Engineer: The target is a Wzt C-terminal domain-containing protein from Blastomonas, possibly just one domain of it.

Target sequence: MARAHFNRKEPVLRRMIGHINDLVLIDAEGSICGPTVAVGSRLTLTAQIRALCDVQKPHFGLMITAQEDAIVAAVSNTMLGEPDVPLRAGEELTVGFTFDLPLTRGDYFIDFGLAEAAGESLDVLEWRRGVSHLVVTNSSNATGIVDTRAVYRRS

Starting minibinder, 66 residues: DEELRRRIAEARRELEERGPEYSEDDFDAAFDTLKRFFAEAGDDPELREEAHAYFRLINQFRREAQ

Modelled complex:
Amino acid sequence: MARAHFNRKEPVLRRMIGHINDLVLIDAEGSICGPTVAVGSRLTLTAQIRALCDVQKPHFGLMITAQEDAIVAAVSNTMLGEPDVPLRAGEELTVGFTFDLPLTRGDYFIDFGLAEAAGESLDVLEWRRGVSHLVVTNSSNATGIVDTRAVYRRS
Amino acid sequence: DEELRRRIAEARRELEERGPEYSEDDFDAAFDTLKRFFAEAGDDPELREEAHAYFRLINQFRREAQ
């Protein structure tokens, strides 16, 4: 799910389908963590959301970006094969994503959002940039984005 | 780096003074500025901490705007 740039002159219902009340980044032991995390950490981002209108096919997504808005990873409930459970106005829910960070050292940012399917495309209804900052440490000095954890051998 | 520190301090003051009036577009612009601050700060721990303070402030005002 890519972040879409768009002009929001539409009715409030299209722009304000969800209110993100709380965003927490949790490590594998259940403790609040960040911004500094070790390479290969397994993290959970949770968001408490209040639906402001009815949404028939909600897509929740997170995106991890690096400097200059390079997309490192993007995932949604539908990409993971989870169902589109409709939302009713006023409904409160918790959405969580658990993921690994096999990334080289550096600064990364998490964006979180909600979209609704519109034919073969997505209508981005709420997108929050920079909900979390990650500083990945203990990575090798290898370059690129993915830390493959390569092992060298000579014989 | 003294110039970057001054720019971060100015960004913080602007946000502290006008943050309650920020639109979502204003917050997005502030976030873009923050990413530039991190890129320019490199590995300088003092400058990175100042950029972190600005980041926390952006998120504080964004949360309060809802």

Where does the binder sit?

Analyst: Its second and third helices lie across a site made mostly of strands. There the target offers the rings of F109 and H133, a loop glycine at G130, acidic D69 and D107, and basic R128 and R129. All structures and effects on binding described here are computed predictions, not laboratory measurements.

Engineer: What does Q60R, in the binder's third helix, do?

Analyst: Predicted binding is about the same. Neither glutamine nor arginine keeps any contact with the target from here, and the starting design remains the best design so far.

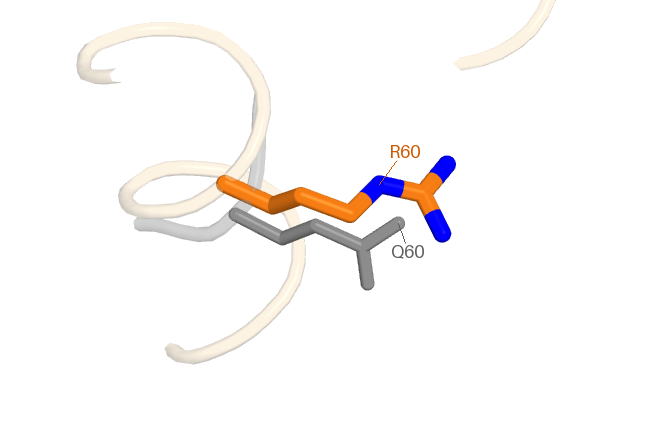
Q60R, with the old side chain gray and the new one orange; target residues, blue in close-ups, are too distant to be drawn here. Throughout, dashed lines are the polar contacts of just the one model drawn; some don't hold up in repeat predictions, and the text doesn't count them.

Engineer: And K35L/F55L, in the second and third helices?

Analyst: That mutant gives a large predicted loss and is dropped. Binder K35 had a salt bridge with target D69 and rested against F109, while binder F55 covered target G130 and H133. With the leucines, the binder has no reliable placement. A charge and a ring go together, so their effects can't be separated.

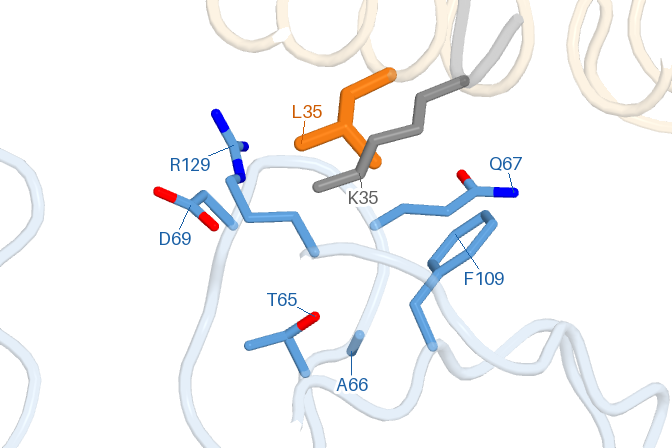
K35L, with target residues including D69, F109 and R129.

Engineer: What about F55S alone?

Analyst: The modelled interaction gets weaker, and the binder's position becomes uncertain. Small, polar serine probably can't replace a broad ring lying over target G130 and H133. F55 stays.

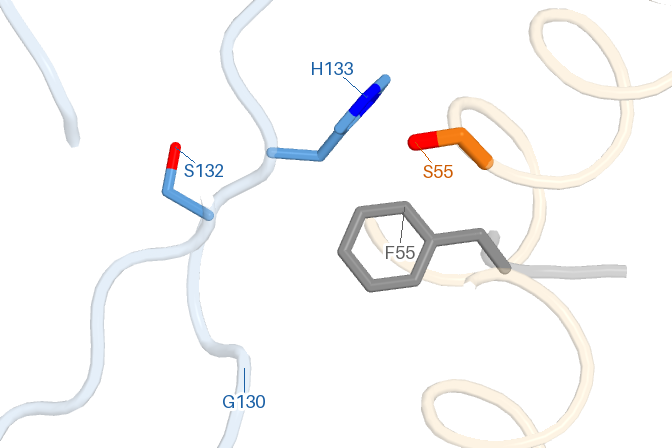
F55S, with target G130, S132 and H133.

Engineer: How does Q66R, at the binder's C-terminus, fare?

Analyst: It leaves predicted binding essentially unchanged and isn't kept. Glutamine lay against target H19 and hydrogen-bonded to it, whereas arginine only grazes it. That suggests the hydrogen bond contributes little.

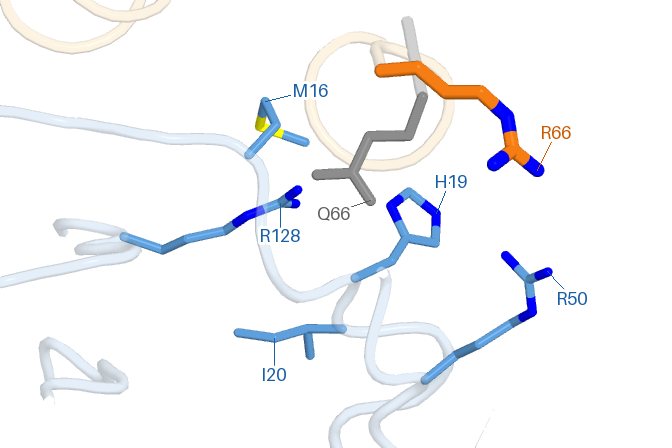
Q66R, with target residues including H19, I20 and R128.

Engineer: What happens with R63D, a charge reversal in the third helix?

Analyst: Predicted binding is stronger. The arginine had no lasting target contact, but aspartate forms a salt bridge with target R128. Swapping a positive charge for a negative one near this basic residue plausibly explains the gain. This mutant becomes the best design so far.

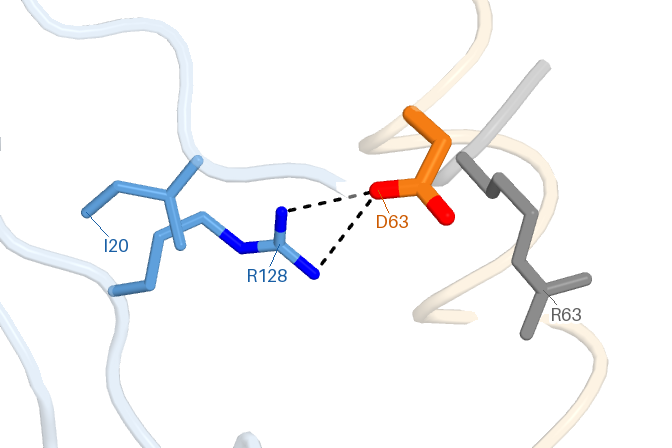
R63D, with target I20 and R128.

Engineer: On that background, what does Q66S do?

Analyst: The modelled interaction holds about steady. Serine gives up the contact with target H19, while binder N59 gains a hydrogen bond to the backbone of target G130. Again the glutamine looks dispensable, though the edit isn't carried forward.

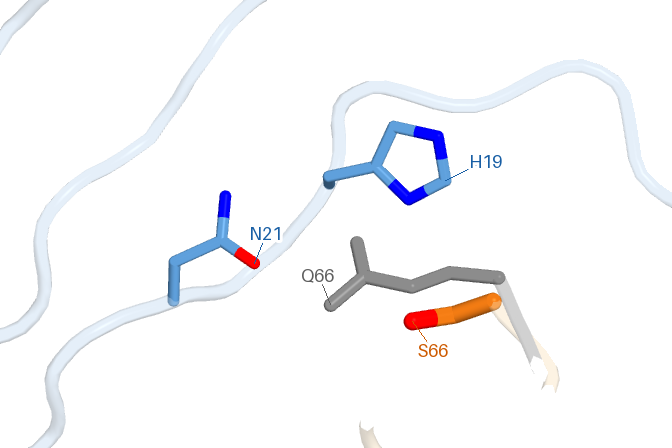
Q66S, with target H19 and N21.

Engineer: And F38H, in the second helix?

Analyst: There is no clear predicted change, so F38 stays. Phenylalanine touched target F109 and H133, and histidine keeps only F109. Meanwhile binder F55 reaches F109, and binder N59 bonds to the target's G130 backbone. The smaller ring seems tolerated, perhaps because these contacts compensate.

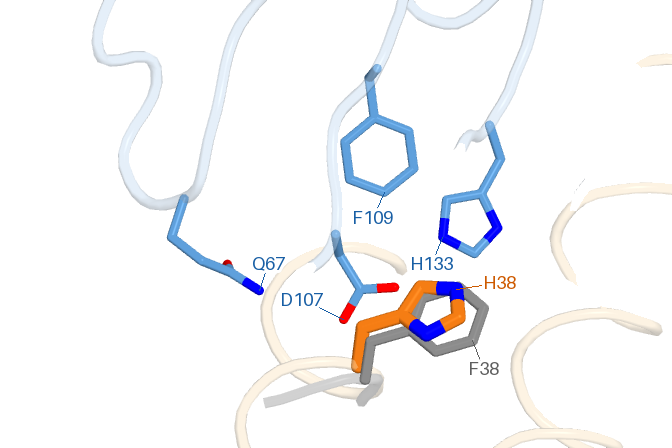
F38H, with target Q67, D107, F109 and H133.

Engineer: How about F38W/F55R?

Analyst: It comes out as a predicted loss and is set aside. Tryptophan adds target Q67 and D107 to the F109 and H133 contacts. Arginine keeps the old ring's contacts with target S132 and H133, adds F109, and hydrogen-bonds to the backbone of G130 and V131. Binder N59 bonds to G130 too. These richer contacts don't explain the result. Partly burying a charge may be costly, but neither edit is isolated.

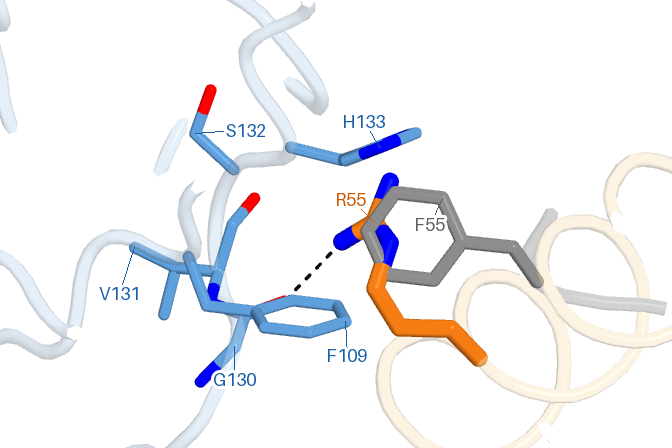
F55R, with target F109, G130, V131, S132 and H133.

Engineer: What does F31I, in the second helix, give?

Analyst: A large predicted gain. Phenylalanine lay against target F109, R129 and G130, while isoleucine touches just G130 in this mutant. Binder R62 also gains a hydrogen bond to the G130 backbone. The compact hydrophobic side chain may let the helices settle better against the loop, though the contacts alone don't establish that. The best design so far now carries F31I/R63D.

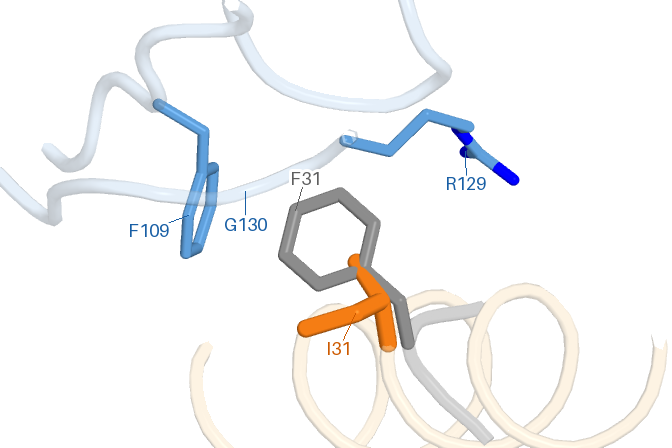
F31I, with target F109, R129 and G130.

Engineer: And D28I/K35Q, both in that same helix?

Analyst: Predicted binding is much weaker, and neither edit is kept. Binder D28 had leaned on target R129, and binder K35 had paired with target D69. The mutant removes both charges and has no dependable pose from which to read new contacts.

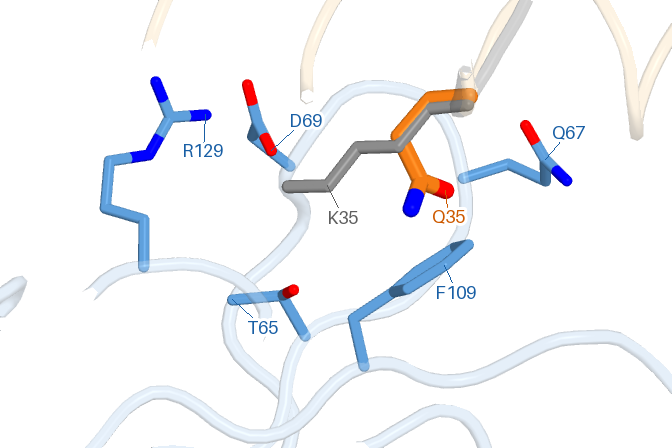
K35Q, laid onto the earlier design's pose, with target residues including D69, F109 and R129.

Engineer: What about D25A, earlier in the second helix?

Analyst: It makes no real difference to predicted binding. Neither aspartate nor alanine consistently reaches the target, so this charge appears unimportant to the interface. D25 remains.

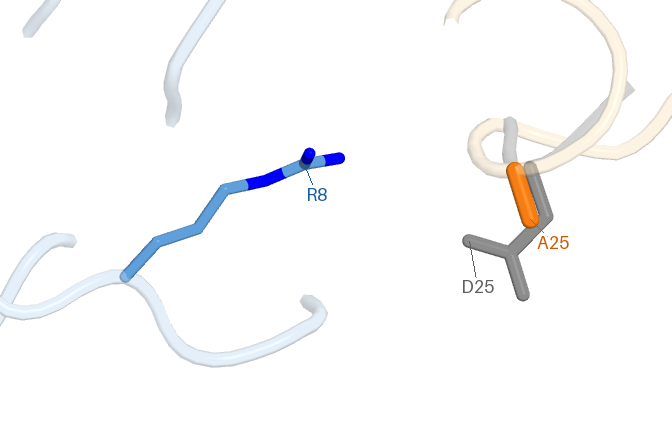
D25A, with target R8.

Engineer: How does R48K, in the third helix, turn out?

Analyst: The modelled interaction gets much weaker. Arginine formed a salt bridge with target D107, but lysine only brushes D107 and V135, although binder I31 picks up target R129. The charge is the same, so arginine's longer reach and forked hydrogen-bonding group probably matter. R48 is retained.

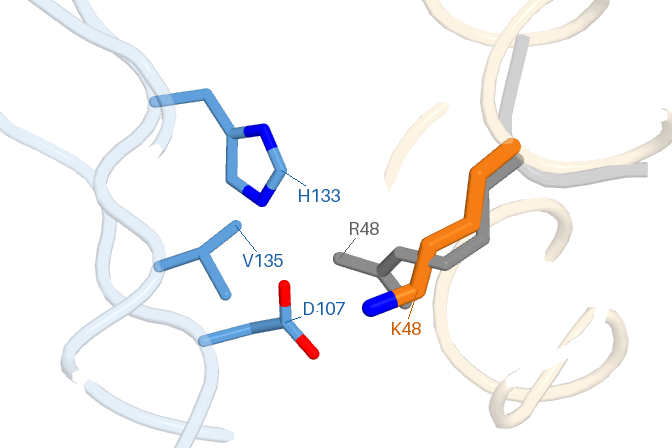
R48K, with target D107, H133 and V135.

Engineer: What does K35N do?

Analyst: It brings a large predicted loss and is discarded. No trustworthy placement emerges for this mutant. Asparagine is short and neutral, so it presumably can't replace a lysine that runs along target F109 and pairs with D69.

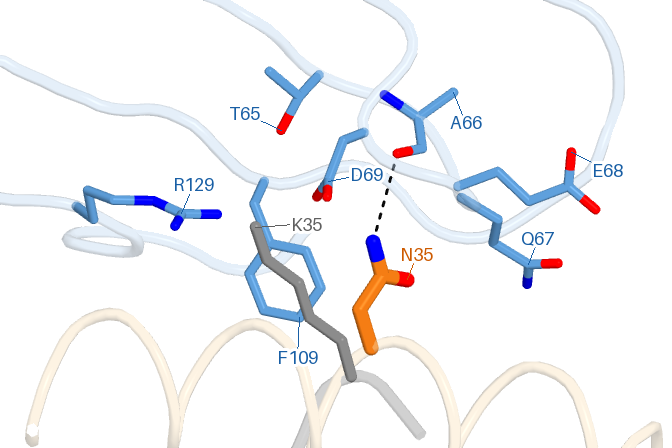
K35N, with target residues including Q67, D69, F109 and R129.

Engineer: And K35Q by itself?

Analyst: Predicted binding is again much weaker. Glutamine still lies against target F109, and binder I31 gains contact with target R129, but the salt bridge to D69 is gone. That points to the charge pair as lysine's main contribution, and shows that K35Q can cause a large predicted loss without D28I. K35 stays.

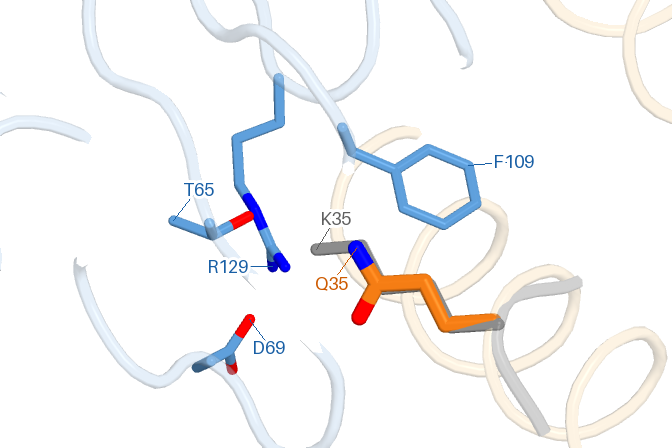
K35Q, with target T65, D69, F109 and R129.

Engineer: What comes of H52S/A65N, both in the third helix?

Analyst: The modelled interaction gets stronger. Histidine only skimmed target P35 and H133, and serine has no persistent target contact. Nor does binder position 65, before or after. Elsewhere, a backbone hydrogen bond appears between binder D28 and target R129. The edited residues' contacts don't explain the gain, and neither edit can be credited alone. Both join the best design so far.

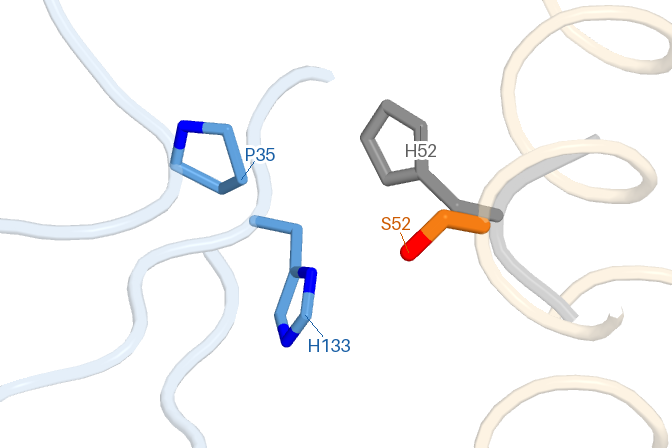
H52S, with target P35 and H133.

Engineer: And K35H/R62Q, with an edit in each of those two helices?

Analyst: The predicted loss is large, so both are dropped. Histidine keeps target F109 but loses the D69 salt bridge. Binder R62 had rested on target R128 and hydrogen-bonded to the R129 backbone, whereas glutamine hardly reaches either. Binder I31 also loses target G130. The result fits the other K35 mutants, but the share due to R62Q is unknown.

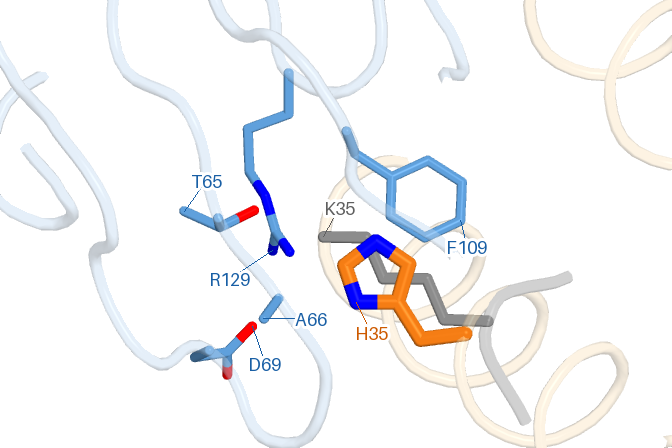
K35H, with target residues including D69, F109 and R129.

Engineer: Which design is best overall?

Analyst: The one carrying F31I/H52S/R63D/A65N. Its predicted binding is much stronger than the starting design's, and its interface is modelled with confidence.

Final sequence: DEELRRRIAEARRELEERGPEYSEDDFDAAIDTLKRFFAEAGDDPELREEASAYFRLINQFRDENQ

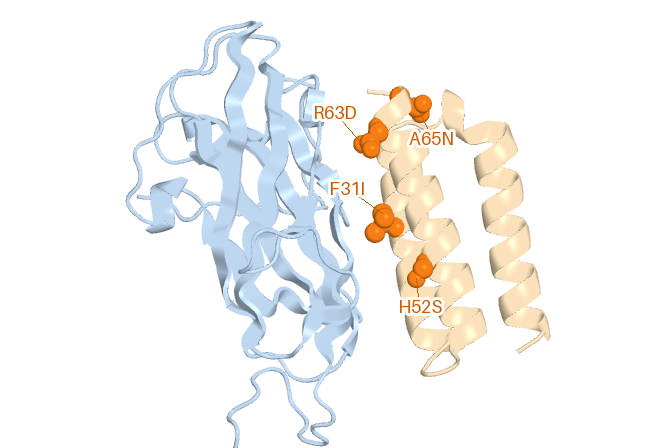
The whole final complex, with the target pale blue, the binder pale orange and side chains that differ from the start as orange spheres.

Engineer: So what does this target want from a binder?

Analyst: The predictions favor specific partners for its aspartates: lysine at binder position 35 for target D69, and arginine at 48 for target D107. They also favor hydrophobic packing across target F109, G130 and H133, from isoleucine rather than phenylalanine at binder 31, phenylalanine at 55, and a ring at 38, where histidine serves about as well as phenylalanine.

Acidic side chains appear to suit the target's arginines. Binder D32 pairs with target R129, though it is never varied. Aspartate at binder 63 gives a predicted gain, although its bridge to target R128 is not among the final contacts. Binder R62 holds the target's R129 backbone, but its separate value is unknown, and S52 and N65 are supported only as a pair. The edits at binder 25, 60 and 66 matter little.

The predictions argue against removing the charge at binder 35, shortening arginine 48 to lysine, or giving up the ring at 55, and they show that a side chain touching more of the target is not necessarily a better one.